Q: The target is a DUF2019 domain-containing protein from Afipia carboxidovorans: MNALQNMTVEELVQLFSEITAKQGDALRHYKIQQYKKLFAQMMGVANELKSRPGDQRRALMVLYEHPLPKVRLMAAHMTLALAYPAARAVIQNIVDKKEWPFAGDAGMTLDNLDSGFYKPT

The starting binder is a nanobody, numbered sequentially rather than by an antibody scheme: QVQLVESGGGLVQAGGSLRLSCTASGRIFSGYVMAWFRQAPGKERDRVSAIIWMGGDTWYHDSVKGRFTISRDNAKNTVYLQMNSLKPEDTAVYYCAAARGGGRYNAEEYDYWGQGTQVTVSS

In silico complex, binder last:
Amino acid sequence: MNALQNMTVEELVQLFSEITAKQGDALRHYKIQQYKKLFAQMMGVANELKSRPGDQRRALMVLYEHPLPKVRLMAAHMTLALAYPAARAVIQNIVDKKEWPFAGDAGMTLDNLDSGFYKPT
Amino acid sequence: QVQLVESGGGLVQAGGSLRLSCTASGRIFSGYVMAWFRQAPGKERDRVSAIIWMGGDTWYHDSVKGRFTISRDNAKNTVYLQMNSLKPEDTAVYYCAAARGGGRYNAEEYDYWGQGTQVTVSS
């Protein structure tokens, strides 16, 4: 809450990468309750970035080249409304390279973008 | 290695409901996409719905949105398709399928298949 408001954009980006890396580990080990908590924490960081002048989620684009696919995937999710072609390309690359175990999630994201069910904001 | 077995098909009148089940033998990993396909006579297999095994995100073909619901029970290694407000055009063999590598719409992307269960909707 107040702690996020006191963090710099760079600190929030680093925290985002740490949370989403832990999400990947939780999914690999079937830790569903841990994953749910991490998802809520990730959304808290993304919402703080979004609330700052100019929508600072754009800063998450530095994570497009992160070595862990879950980090890249979630950074792309949060930036689809801001940088659609670049964010979509990140997601497509995970699908094309079949990056286990997140290629399915990436494909589902593309499916729901294509159908119009997922409308990034 | 995963083996998939469907059940729950049958004959139903238009407007009726059926619930399909797909039970897996063997381990389904968190990254698998589980899907229902259907194939009507003379048609190709079309993806009806899909679910991410662990995370639970879903997708529905436009022709079934609002009428069909996909779900899963991870403890029972089972995927369900609840089919409500059935129409004659829903008549098809329904297949359960699983993809390890991010399967989307194309049947060739799915690694494991069930034998199929017939659904017939009479007018």

Where does it sit?

A: Its three CDR loops cover a mostly helical site, including the target's Leu27, Tyr30, Trp100, Gly104, Met108, Asp111 and Asp114. All structures and outcomes here are computed, and none is confirmed by experiment.

Q: In CDR2, Trp59 rests against the target's Met108 and Asp111. Does W59I gain or lose affinity?

A: It loses a great deal of predicted affinity. The mutant cannot be placed reliably, but isoleucine probably fails to replace the ring's broad surface.

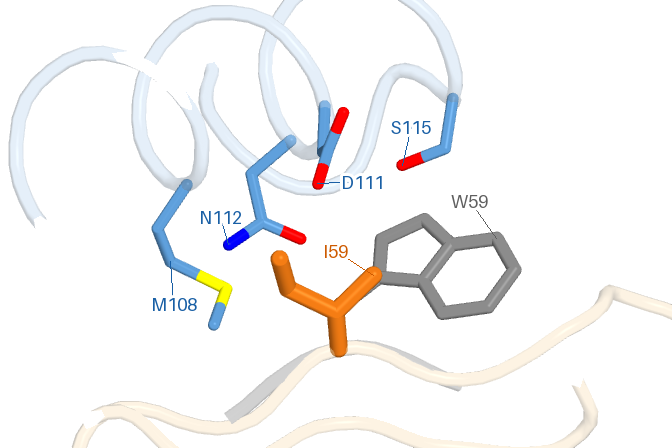
W59I is overlaid on the earlier pose, old side chain gray and new orange, with target Met108 and Asp111 in blue. Only one of the repeated predictions is pictured each time, with dashes for its possible hydrogen bonds; the text follows the consensus of the predictions, so the two can differ.

Q: Arg104 in CDR3 forms salt bridges with the target's Asp111 and Asp114 and touches its Gly107 and Leu110. Does R104S change the hold?

A: Yes, the modelled hold is far weaker, with no dependable pose. Serine presumably lacks both the charge and the reach for those aspartates.

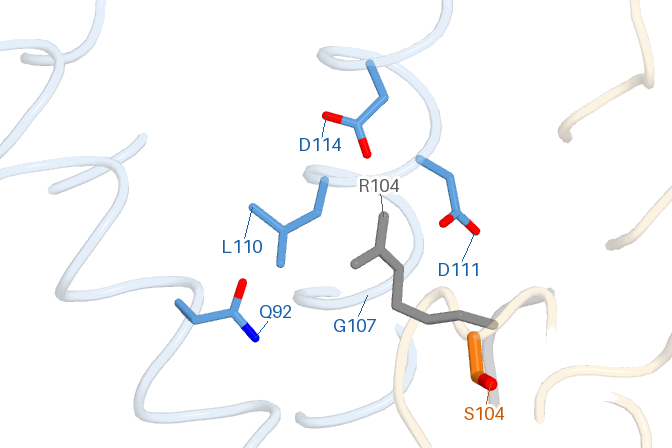
R104S is overlaid on the earlier pose near target Asp111 and Asp114.

Q: Arg27 in CDR1 grazes target Tyr30, and Ala50 in CDR2 grazes target Met108. Would you expect R27M+A50I to loosen the hold?

A: Yes, the predicted hold loosens sharply. The placement becomes uncertain, and such faint contacts explain neither the loss nor which substitution causes it.

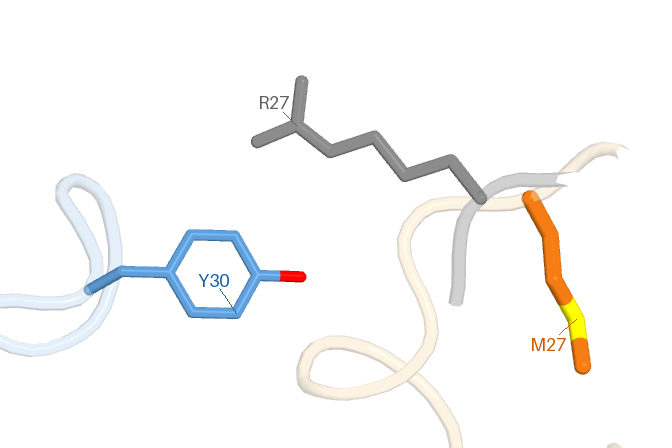
R27M is overlaid on the earlier pose beside target Tyr30.

Q: Back at the binder's Trp59, against target Met108 and Asp111, is W59L favorable?

A: No, it is predicted to be very unfavorable, leaving no trustworthy pose. Leucine fares like isoleucine, suggesting that hydrophobicity without the large ring is insufficient.

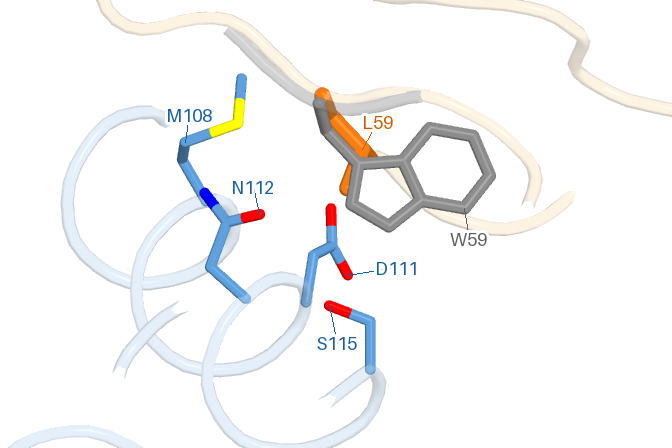
W59L is overlaid on the earlier pose near target Met108 and Asp111.

Q: Y32V+R104S replaces a CDR1 ring lying against target Trp100, plus the arginine that bridges the aspartates. Does affinity rise or fall?

A: Computed affinity falls steeply, and the pose is unresolved. R104S does that alone, so the effect of Y32V remains unknown.

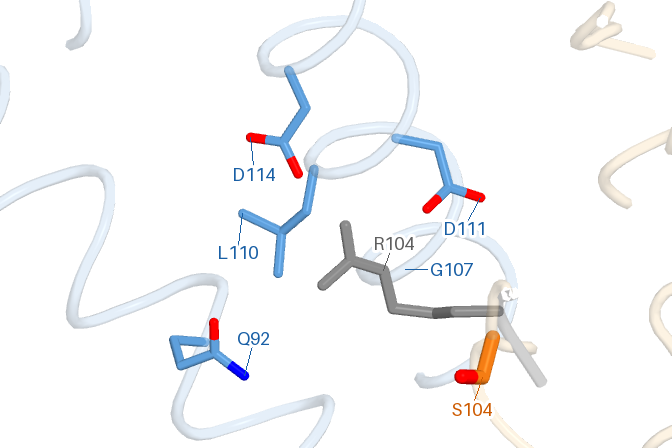
R104S is overlaid on the earlier pose among target Leu110, Asp111 and Asp114.

Q: Arg100 in CDR3 only brushes the target's Trp100. With R100W, does the binder hold on any differently?

A: Not really; the predicted hold is about the same. The two tryptophans now meet, apparently to little benefit, and the starting design is kept.

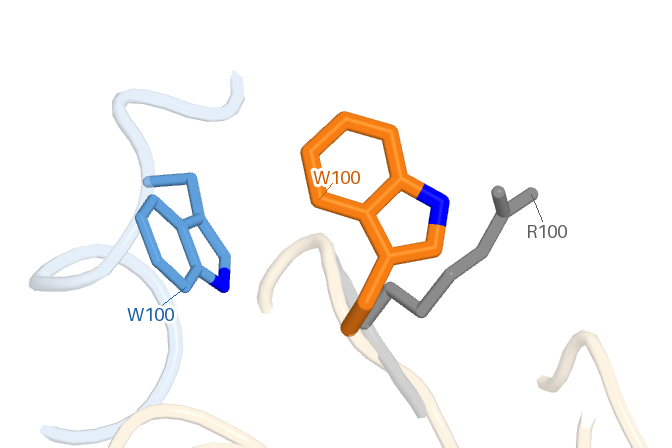
The binder's R100W is shown beside the target's Trp100.

Q: Phe29 in CDR1 touches target Trp100, while Ile52 in CDR2 covers target Gly104, Asp105 and Met108. Would F29Q+I52L loosen the hold?

A: No, it tightens the modelled hold and becomes the best design so far. Both new residues keep those partners, while binder Arg100 settles against target Trp100 and binder Trp59 leaves target Met108. A small shift in fit may help, but neither substitution can be credited alone.

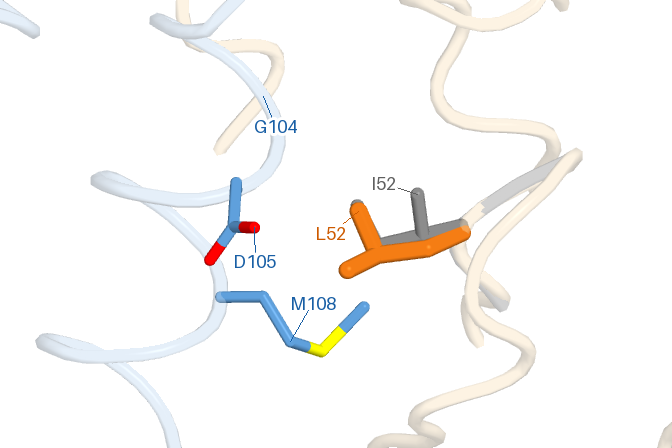
I52L is shown with target Gly104, Asp105 and Met108.

Q: Gly31 in CDR1 skims target Trp100, Pro101 and Gly104, and Gly101 in CDR3 skims target Lys98, Ala103 and Gly104. Is adding G31P+G101P favorable?

A: No, the prediction is strongly unfavorable, with no settled placement. Proline restricts the backbone and removes its amide hydrogen, which one or both loops may not tolerate.

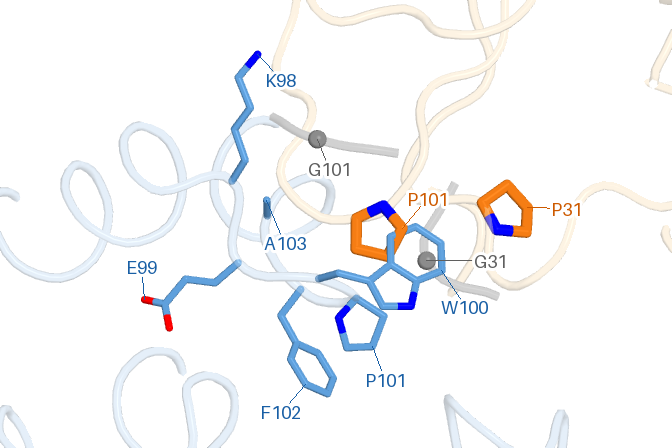
G31P+G101P is overlaid on the earlier pose along target Lys98 to Ala103.

Q: Binder Arg27 now leans on target Tyr30, and Tyr105 in CDR3 touches and hydrogen-bonds to target Asp111. Does R27Y+Y105H gain or lose affinity?

A: Predicted affinity drops far below that of the best design so far. The pose is unreliable; either contact could be disturbed, and the effects cannot be separated.

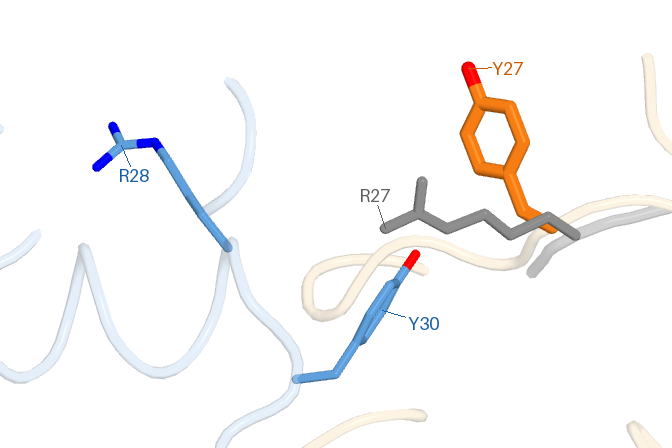
R27Y is overlaid on the earlier pose near target Arg28 and Tyr30.

Q: Binder Arg104 lies along target Val95, Gly107 and Leu110 as it bridges the aspartates. Does R104K alter the hold?

A: Yes, the computed hold weakens greatly. Lysine makes only faint contact with target Asp111, and both salt bridges vanish. Other contacts go too, including binder Glu109's bridge to target Lys98. Charge alone seems insufficient without arginine's longer reach and forked tip.

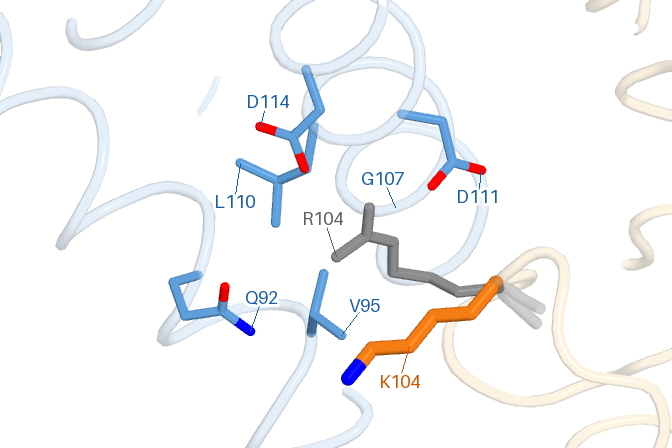
R104K is shown with target Val95, Asp111 and Asp114.

Q: Would R100I+R104H loosen the hold? It replaces the binder arginines that meet target Trp100 and the aspartate pair.

A: Yes, the expected hold is far looser, and no clear pose emerges. Short, mostly neutral histidine plausibly fails to bridge the aspartates, although R100I may contribute.

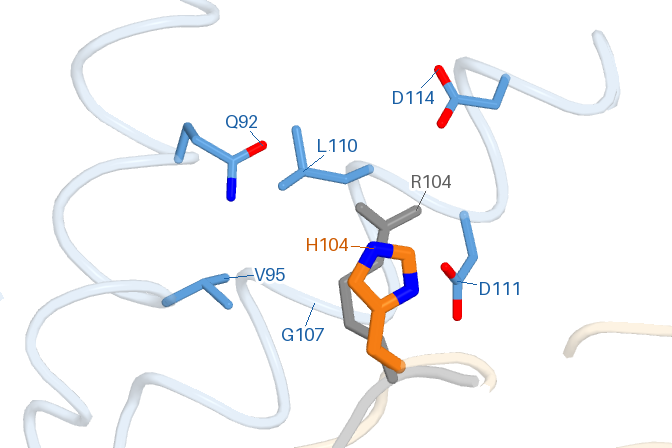
R104H is shown with target Leu110, Asp111 and Asp114.

Q: Is Y105L favorable, at the binder tyrosine that hydrogen-bonds to target Asp111?

A: Yes, it is predicted to be favorable, and it joins F29Q+I52L in the best design so far. Leucine hardly reaches Asp111, but binder Arg104 now rests against that aspartate as well as bridging to it. The hydrogen bond appears dispensable, and the smaller neighbor may let the arginine settle.

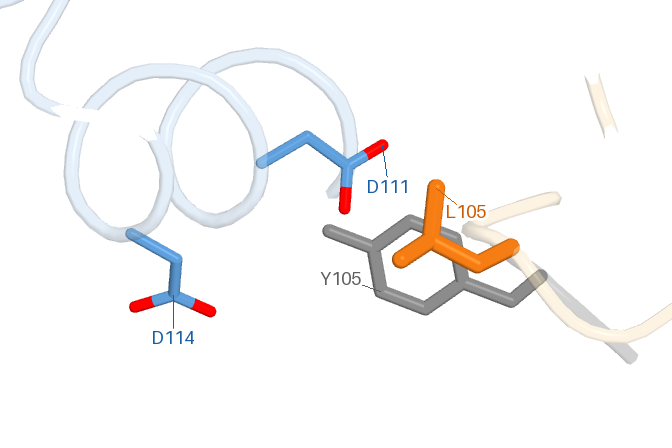
Y105L is shown with target Asp111 and Asp114.

Q: Binder Gly31 lightly touches target Trp100, Pro101 and Gly104. Does G31S raise or lower affinity?

A: It lowers predicted affinity greatly, even though serine makes fuller contact with target Trp100 and Pro101. The contacts don't explain this; perhaps the loop needs glycine's small size or backbone freedom.

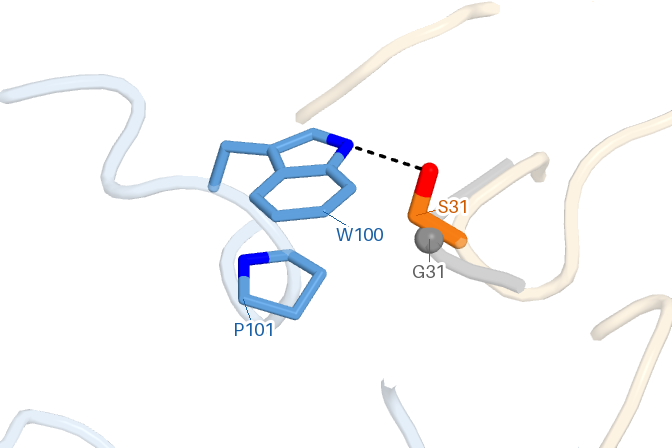
G31S is shown beside target Trp100 and Pro101.

Q: Gly55 in CDR2 has no consistent contact with the target. Does G55P make any difference to the hold?

A: Yes, the modelled hold improves, and the substitution is carried forward. Proline sits against target Leu27 and Tyr35, while binder Met54 leaves that leucine and binder Leu52 leaves target Met108. The ring probably covers a hydrophobic patch and may stiffen the turn.

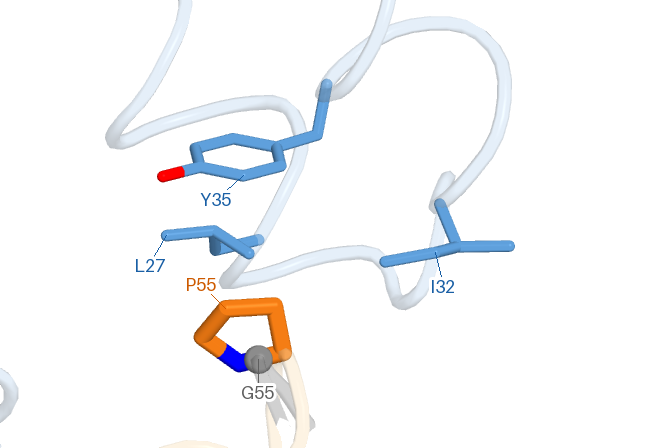
G55P is shown with target Leu27, Ile32 and Tyr35.

Q: Binder Gln29 lies against target Trp100. Would you expect Q29I to loosen the hold?

A: Yes, the predicted hold is much looser than in the best design so far. Isoleucine touches both Tyr30 and Trp100 of the target, so lost contact is no explanation. Its branched, nonpolar shape may suit this spot poorly.

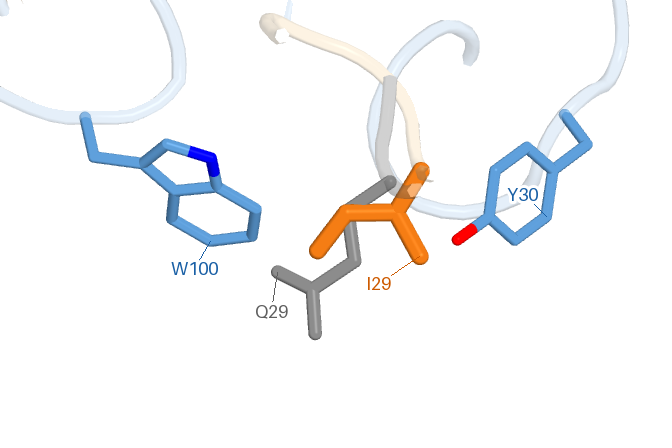
Q29I is shown with target Tyr30 and Trp100.

Q: Which design comes out best overall?

A: The mutant F29Q+I52L+G55P+Y105L, which has a confidently modelled interface and is predicted to bind far better than the start: QVQLVESGGGLVQAGGSLRLSCTASGRIQSGYVMAWFRQAPGKERDRVSAILWMPGDTWYHDSVKGRFTISRDNAKNTVYLQMNSLKPEDTAVYYCAAARGGGRLNAEEYDYWGQGTQVTVSS

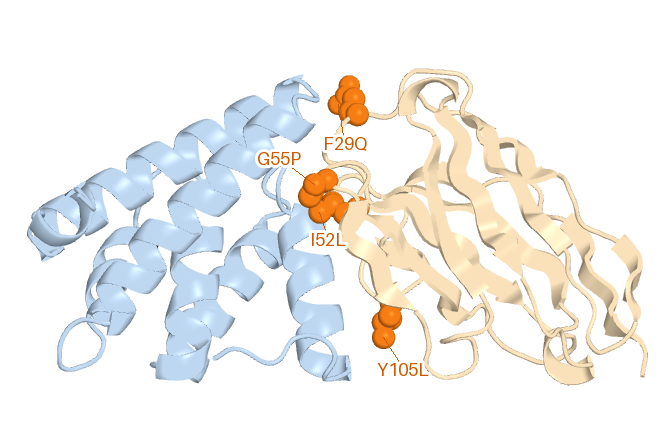
The whole final complex shows the target in pale blue, the binder in pale orange and the substituted side chains as orange spheres.

Q: So what does this target want from a binder?

A: Around the target's Asp111 and Asp114, the predictions favor arginine at binder position 104, which neither lysine nor serine replaces. They prefer leucine to tyrosine next door at 105, and tryptophan to smaller aliphatic residues at 59. Framework Arg47 also bridges to target Asp111, though no mutant tests it.

Against the target's Leu27 and Tyr35, they favor proline at binder position 55. Near the target's Trp100 and Gly104, they favor binder Gln29 and Leu52, introduced together, with Gly31 retained. Binder Tyr32 and Arg100 also line that tryptophan, and binder Gly101 makes a backbone hydrogen bond to target Gly104.

In the binder, the predictions argue against serine at 31, isoleucine at 29, prolines at 31 and 101 together, and the pairs R27M+A50I and R27Y+Y105H. Extra contact alone is a poor guide: it accompanies a predicted gain with G55P, no change with R100W, and large losses with G31S and Q29I.